# Mutating a minibinder against a CdiA tRNA nuclease protein

Target sequence: MYDIKTVKGKNGVYQNIRESLKKGQPDRFIIDGDYGGLTRELLDSEIARLERNGRSPTEIIAILGDGSIIYWP

Starting binder sequence: MSLEDVKKLFAEWLFANAAYRKNPTKETRAKVKEAKARFGDAINRMGVSQEEMKEVVKAFAKANPGFQISYAS

Modelled complex:
């Protein structure tokens, strides 16, 4: 089961995933970051933040602001 | 519904994103939202596995070498 999120802010990836995991919702995510201009650097930083805080999701597919796609892990 | 249908919906979403990036209007944004919703509904109703999702993303990358797809790990 996937949770599909549109993120706009600098903390949107972390906040959305953290909130979903806290509520016991799906742990696999599709992140639409094109609207907010999500960068690869920000995505990587936000994933690292999740991992440091013990909030590791199972899967992330992210669309960046430049249209590229990141499959994690 | 089949995994081939999921591949088509994924492509439609990514092409809608590309169209929005080229011409950002309310209408092109609405098409992104529609395509995202169709793709998300399909993968969750079908119960697409992590391995199947990897196949979907890889098939898109192979068919569309102009899109930049990266694997984070």

The target was a tRNA nuclease CdiA C-terminal domain-containing protein from *Uliginosibacterium* sp., possibly a single domain of it. Its site lay mostly on β-strands, with a hydrophobic face (Y2, I4, I30, I61, I63, I69, Y71) bordered by D32, D34 and Y35. The 73-residue binder covered this face with three helices and paired a short strand with target I69 and Y71.

All structures and binding effects here were predicted computationally, not measured in a laboratory. Each mutant was compared with the parent sequence, meaning the best design up to that point. Residues below belong to the binder unless marked as the target's.

## 1. N17F

N17, in helix 1, rested against target D34. Phenylalanine left predicted binding about the same. The ring kept that contact and reached target I63, but the added hydrophobic contact apparently offered little net benefit beside an aspartate.

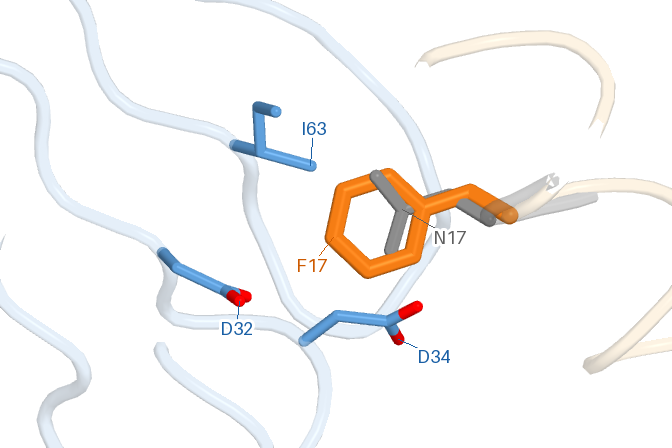
N17F with target D32, D34 and I63; close-ups show the old side chain in gray, the new one in orange and target residues in blue. Each close-up shows one of several predicted models, with close polar atoms joined by dashes; the text goes by what most predictions agree on, which may be fewer bonds.

## 2. P24R+V57L

Loop residue P24 had no lasting contact with the target, while V57 in helix 3 touched target I61. The double mutant outperformed the parent sequence in silico and replaced it. R24 hydrogen-bonded to the backbone of target Y35, and the longer L57 spanned target I61 and Y71. Either mutation, or both, could account for the gain.

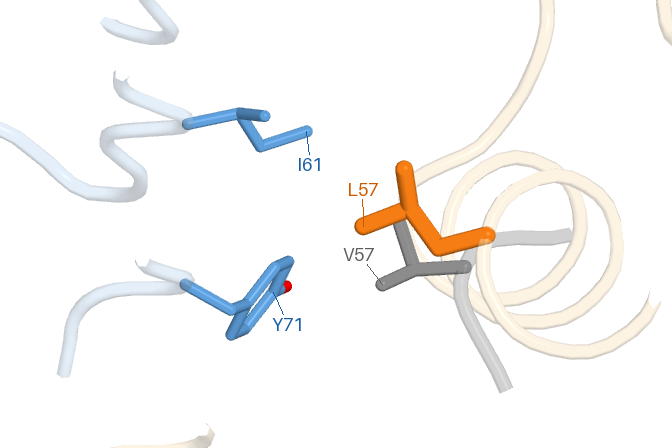
V57L with target I61 and Y71.

## 3. R21A+S73G

R21 in helix 1 formed a salt bridge with target D34, and the terminal S73 grazed target P73. The predicted effect was negative. A21 lost touch with the target, while G73 stayed as peripheral as serine. The missing salt bridge is the likelier cause, although glycine's flexibility may have contributed.

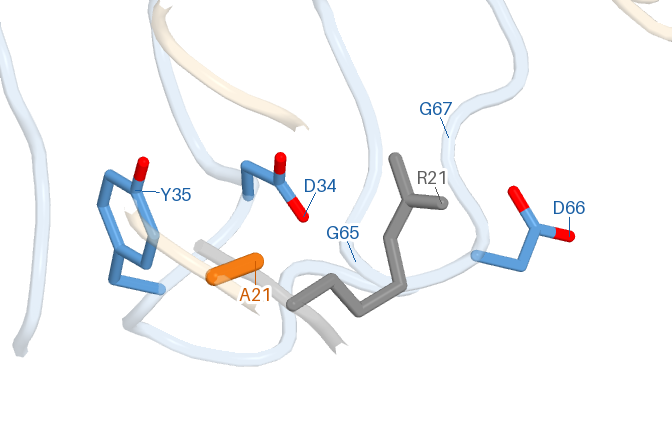
R21A with target D34, Y35 and G65 to G67.

## 4. Q68L

Q68, in the strand, made a backbone hydrogen bond with target I69. Leucine was not expected to alter affinity appreciably. It added a contact with target S68 and preserved the backbone bond, which probably mattered more than the side chain.

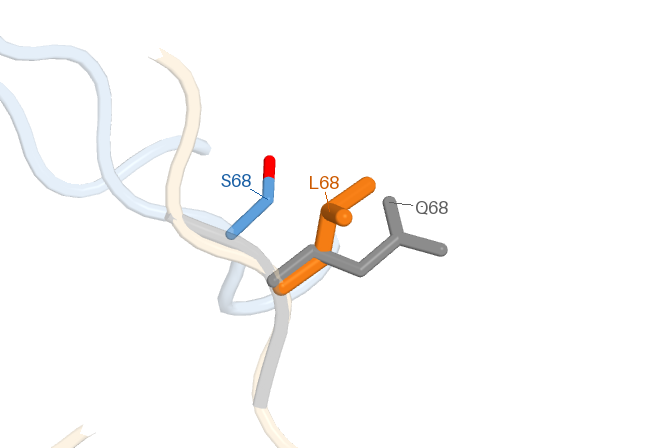
Q68L beside target S68.

## 5. M53Y

M53 in helix 3 lay against target Y2 and I61. Tyrosine was expected to reduce affinity sharply, even though it kept both contacts and added target I30. A rigid ring with a hydroxyl may fit poorly in a space to which flexible methionine can adapt.

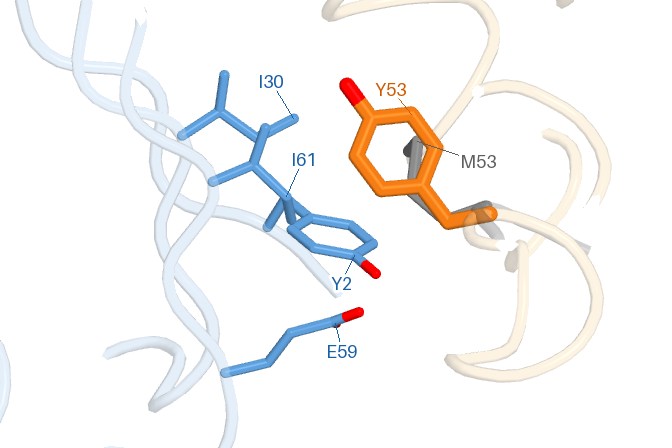
M53Y among target Y2, I30, E59 and I61.

## 6. Y20K

Y20 in helix 1 leaned on target Y35. With lysine, the predicted effect was neutral. K20 formed a salt bridge with target D34, and K36 another with target D32, but W13 and L14 lost some packing, so gains and losses may have cancelled.

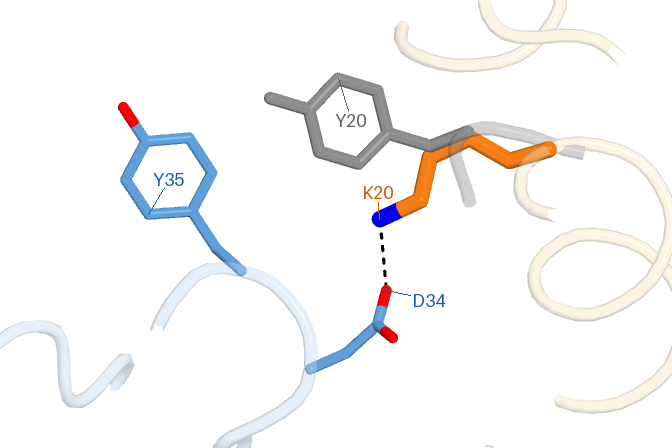
Y20K near target D34 and Y35.

## 7. R29E+A72E

R29 in helix 2 touched target Y35. A72, just past the strand, shared a backbone bond with target Y71 and touched target W72. This mutant underperformed in silico. Those contacts survived, and E72 gained a salt bridge with target R40, but it also sat near target D44. Repulsion there may have outweighed the bridge, though a cost from R29E cannot be excluded.

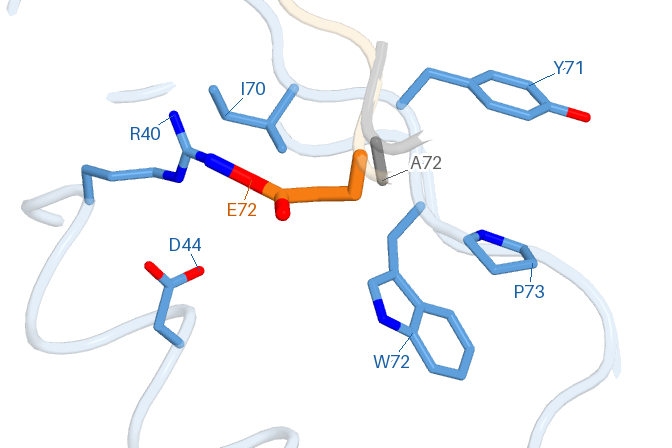
A72E with target R40, D44 and I70 to P73.

## 8. L14E+L57F

L14 in helix 1 contacted target I63 and I69, and L57 contacted target I61 and Y71. Together, the mutations had a negative predicted effect. F57 kept its partners and added target I69, whereas E14 gave up its packing and put a negative charge near target D34. The glutamate is the more plausible culprit, but it was not tested alone.

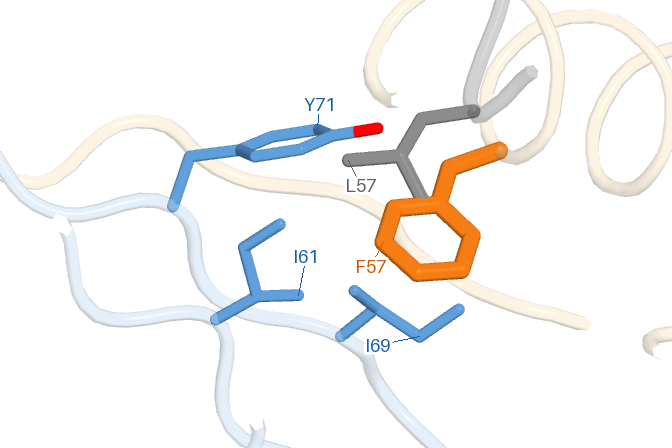
L57F with target I61, I69 and Y71.

## 9. F39M+A72L

F39 in helix 2 sat on target I30, and A72 met target Y71 and W72. The mutant roughly matched the parent sequence in silico. M39 still covered target I30, but L72 lost the backbone bond and only brushed target Y71. A new salt bridge from R24 to target D34 may have compensated.

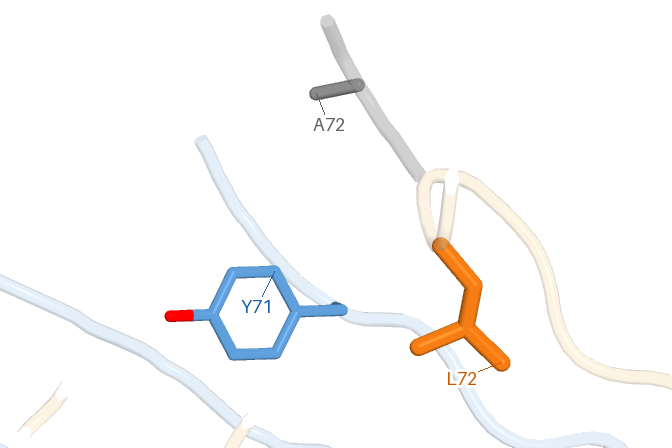
A72L near target Y71, with the old binder superimposed on the new pose.

## 10. Y20K+R29D

Y20 and R29 both touched target Y35. Changing them together made little difference to predicted binding. K20 stayed against that tyrosine while D29 disengaged, suggesting that the contact from position 29 was dispensable.

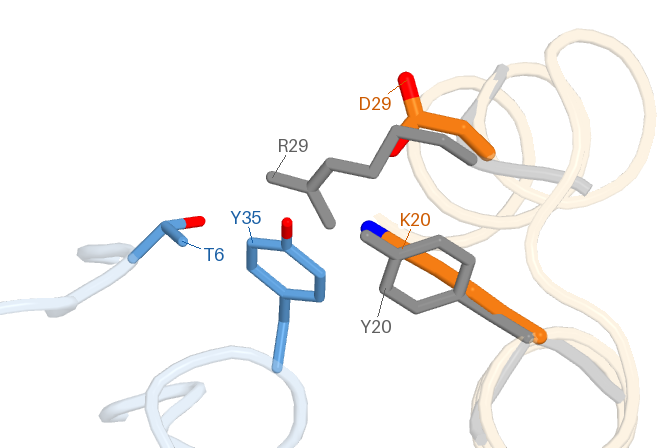
Y20K+R29D with target T6 and Y35.

## 11. F10E+F67L

F10 in helix 1 covered target I69, and loop residue F67 scarcely reached target G67. The pair was expected to reduce affinity. L67 picked up target I69, but E10 found no stable partner, and W13 and L14 lost contacts. A charge may be unwelcome beside this hydrophobic patch, although the two mutations were not separated.

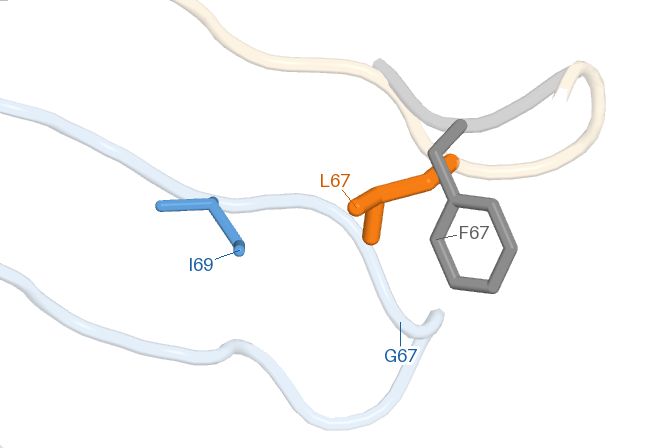
F67L with target G67 and I69.

## 12. V48H

V48, in the loop before helix 3, hydrogen-bonded through its backbone to target R28. The histidine mutant underperformed in silico. H48 held no consistent contact with the target. Because the lost bond came from the backbone, the bulkier side chain may have acted by shifting the loop.

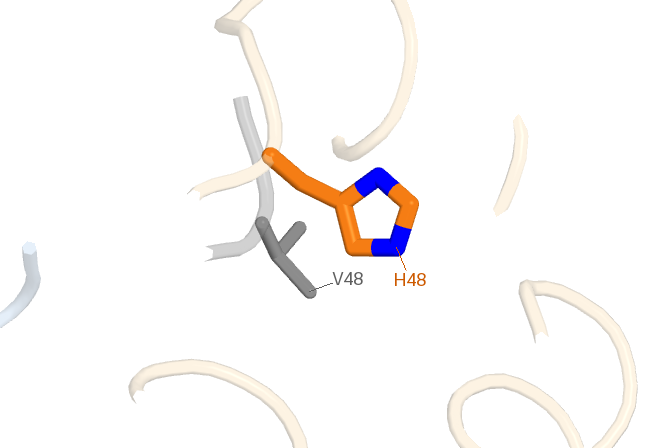
V48H, with no target residue close enough to draw.

## 13. N17H+M53W

N17 hydrogen-bonded to target D32 and touched target D34, while M53 met target Y2 and I61. The predicted effect was strongly negative. H17 bonded to both aspartates, and W53 added a hydrogen bond to target Y2 and contact with target I30, yet L57 came away from target I61. Taken with M53Y, this suggests crowding by a ring at position 53, without clearing H17.

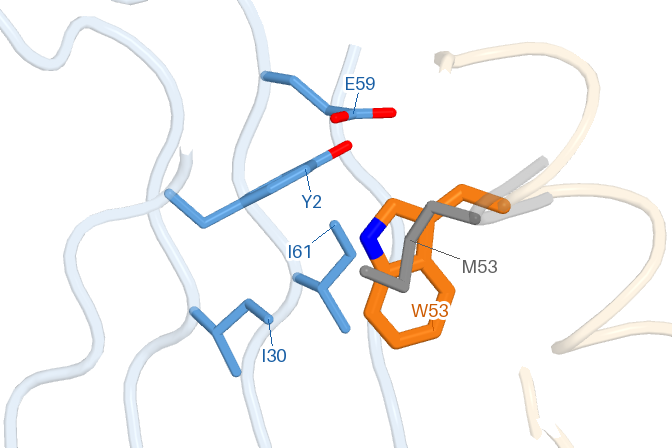
M53W among target Y2, I30, E59 and I61.

## 14. Q50W+Q68I

Q50 in helix 3 lay against target E59 and hydrogen-bonded to target Y71; Q68 paired with target I69. In silico, the mutant underperformed by a wide margin. I68 kept the backbone pairing, while W50 touched both of glutamine's partners without the hydrogen bond. Since Q68L had been tolerated, bulk or lost polarity at position 50 is the likelier explanation.

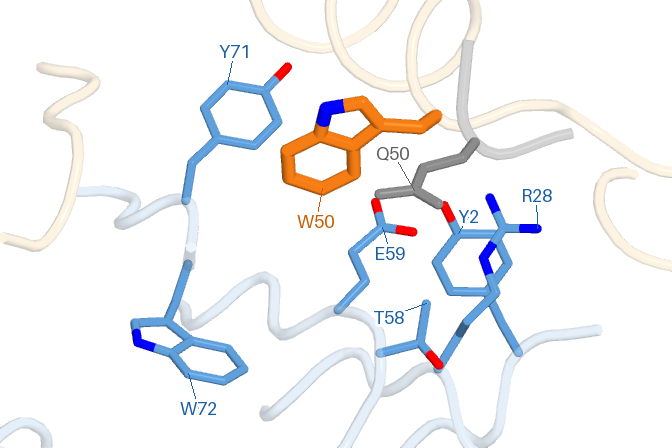
Q50W with target Y2, R28, T58, E59, Y71 and W72.

## 15. N17K

N17 still bonded to target D32 and rested on target D34. Lysine was expected to enhance affinity, and this mutant became the parent sequence. K17 formed salt bridges with both aspartates and also engaged target Y35. Its positive charge probably complemented the acidic pair in a way that asparagine, phenylalanine and a largely neutral histidine could not.

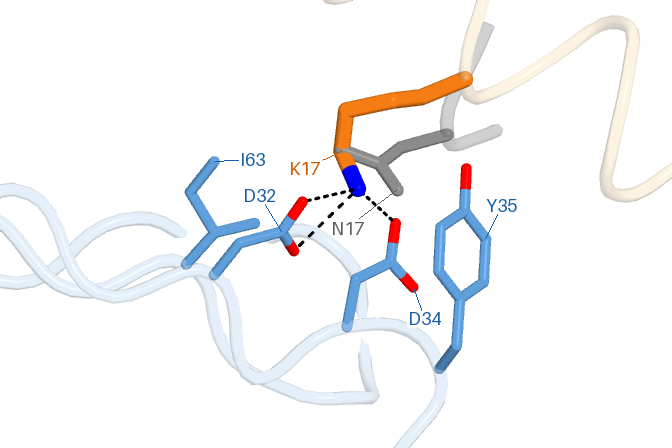
N17K with target D32, D34, Y35 and I63.

## 16. S70W+A72V

S70, in the strand, made backbone bonds with target I69 and Y71, and A72 contacted target Y71 and W72. Computed binding was essentially unchanged. All these interactions persisted, and W70 added packing against target I70. Pairing through the backbone may explain why larger side chains were accommodated.

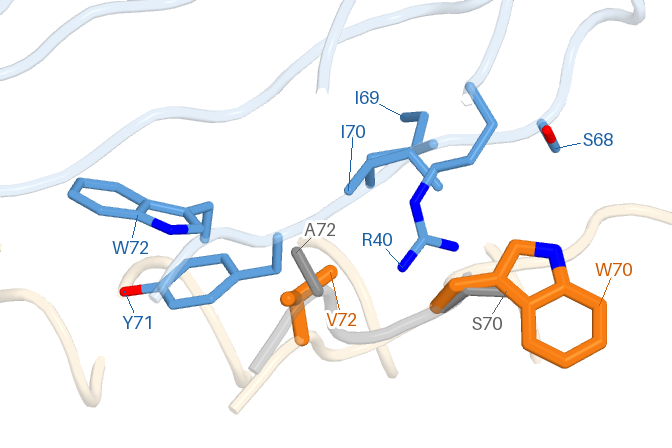
S70W+A72V with target R40 and S68 to W72.

## 17. K54A+I69R

K54 in helix 3 lay along target Y71, and the binder's strand residue I69 touched the target's I69. The predicted effect was negative. A54 hardly reached the tyrosine, and R69 made no lasting contact. Either loss of packing could have been responsible.

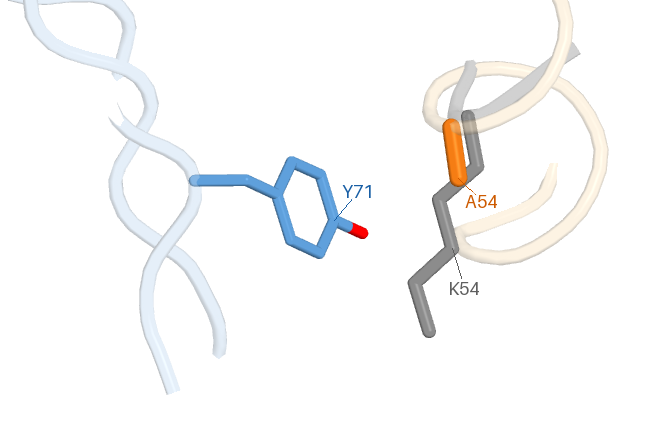
K54A beside target Y71.

## 18. K17L+Q68Y

K17 bridged target D32 and D34, while Q68 bonded to the backbone of target I69. This combination underperformed the parent sequence in silico. Y68 kept the backbone bond, and L17 touched target D34 and I63 but could form no salt bridges. The result fits a preference for charge at position 17, although Q68Y was not isolated.

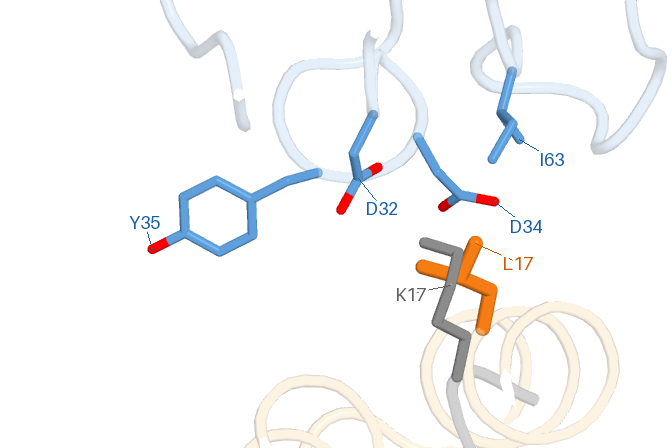
K17L with target D32, D34, Y35 and I63.

## 19. K36M+S70V

K36 in helix 2 touched target I4, and S70 paired with target I69 and Y71. The predicted effect was positive, and both mutations were kept. M36 met target I4 without carrying a charge, while V70, a good strand former, retained the pairing and added contact with target I70. Either could have helped, though W70 had reached the same isoleucine without a predicted gain.

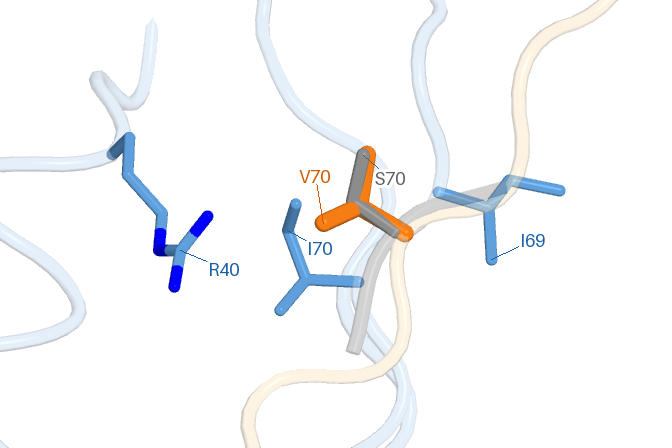
S70V with target R40, I69 and I70.

## The best design

The best design carried N17K+P24R+K36M+V57L+S70V. It far outperformed the starting binder in silico, and its interface was predicted with confidence.

Final binder sequence: MSLEDVKKLFAEWLFAKAAYRKNRTKETRAKVKEAMARFGDAINRMGVSQEEMKEVLKAFAKANPGFQIVYAS

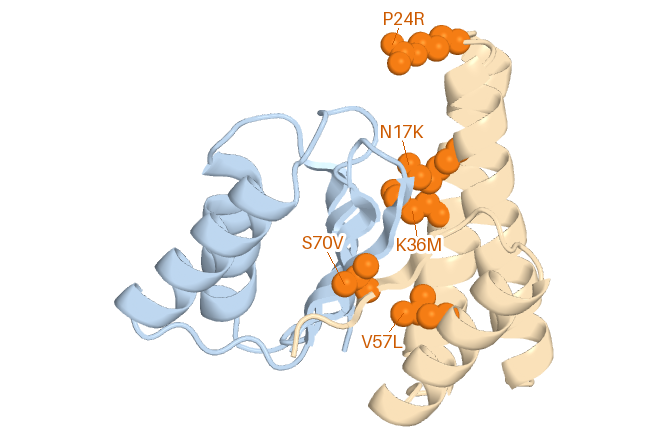
The final complex, with the target pale blue, the binder pale orange and side chains that differ from the start as orange spheres.

## What this target wants from a binder

The predictions favored hydrophobic cover for the target's strands, supplied by F10 and W13 in helix 1, M36, F39 and I43 in helix 2, and M53 and L57 in helix 3. Beside target D32 and D34 they favored positive charge. Lysine at position 17 was the only mutation to improve predicted binding on its own, and R21 added another salt bridge to target D34.

The favored designs also paired the backbone of positions 68, 70 and 72 with target I69 and Y71. Several uncharged side chains were tolerated there, with valine at 70 in the best design. V48 anchored its loop to target R28, and K54 lay against target Y71.

The predictions argued most strongly against aromatic rings at position 53 and, less directly, against tryptophan in place of Q50. Histidine at 48 was also disfavored. Evidence from double mutants alone suggests avoiding glutamate at 10, 14 and 72, arginine at 69, and alanine at 21 or 54. Extra contacts were not enough in themselves, as some of the poorest mutants in silico gained them.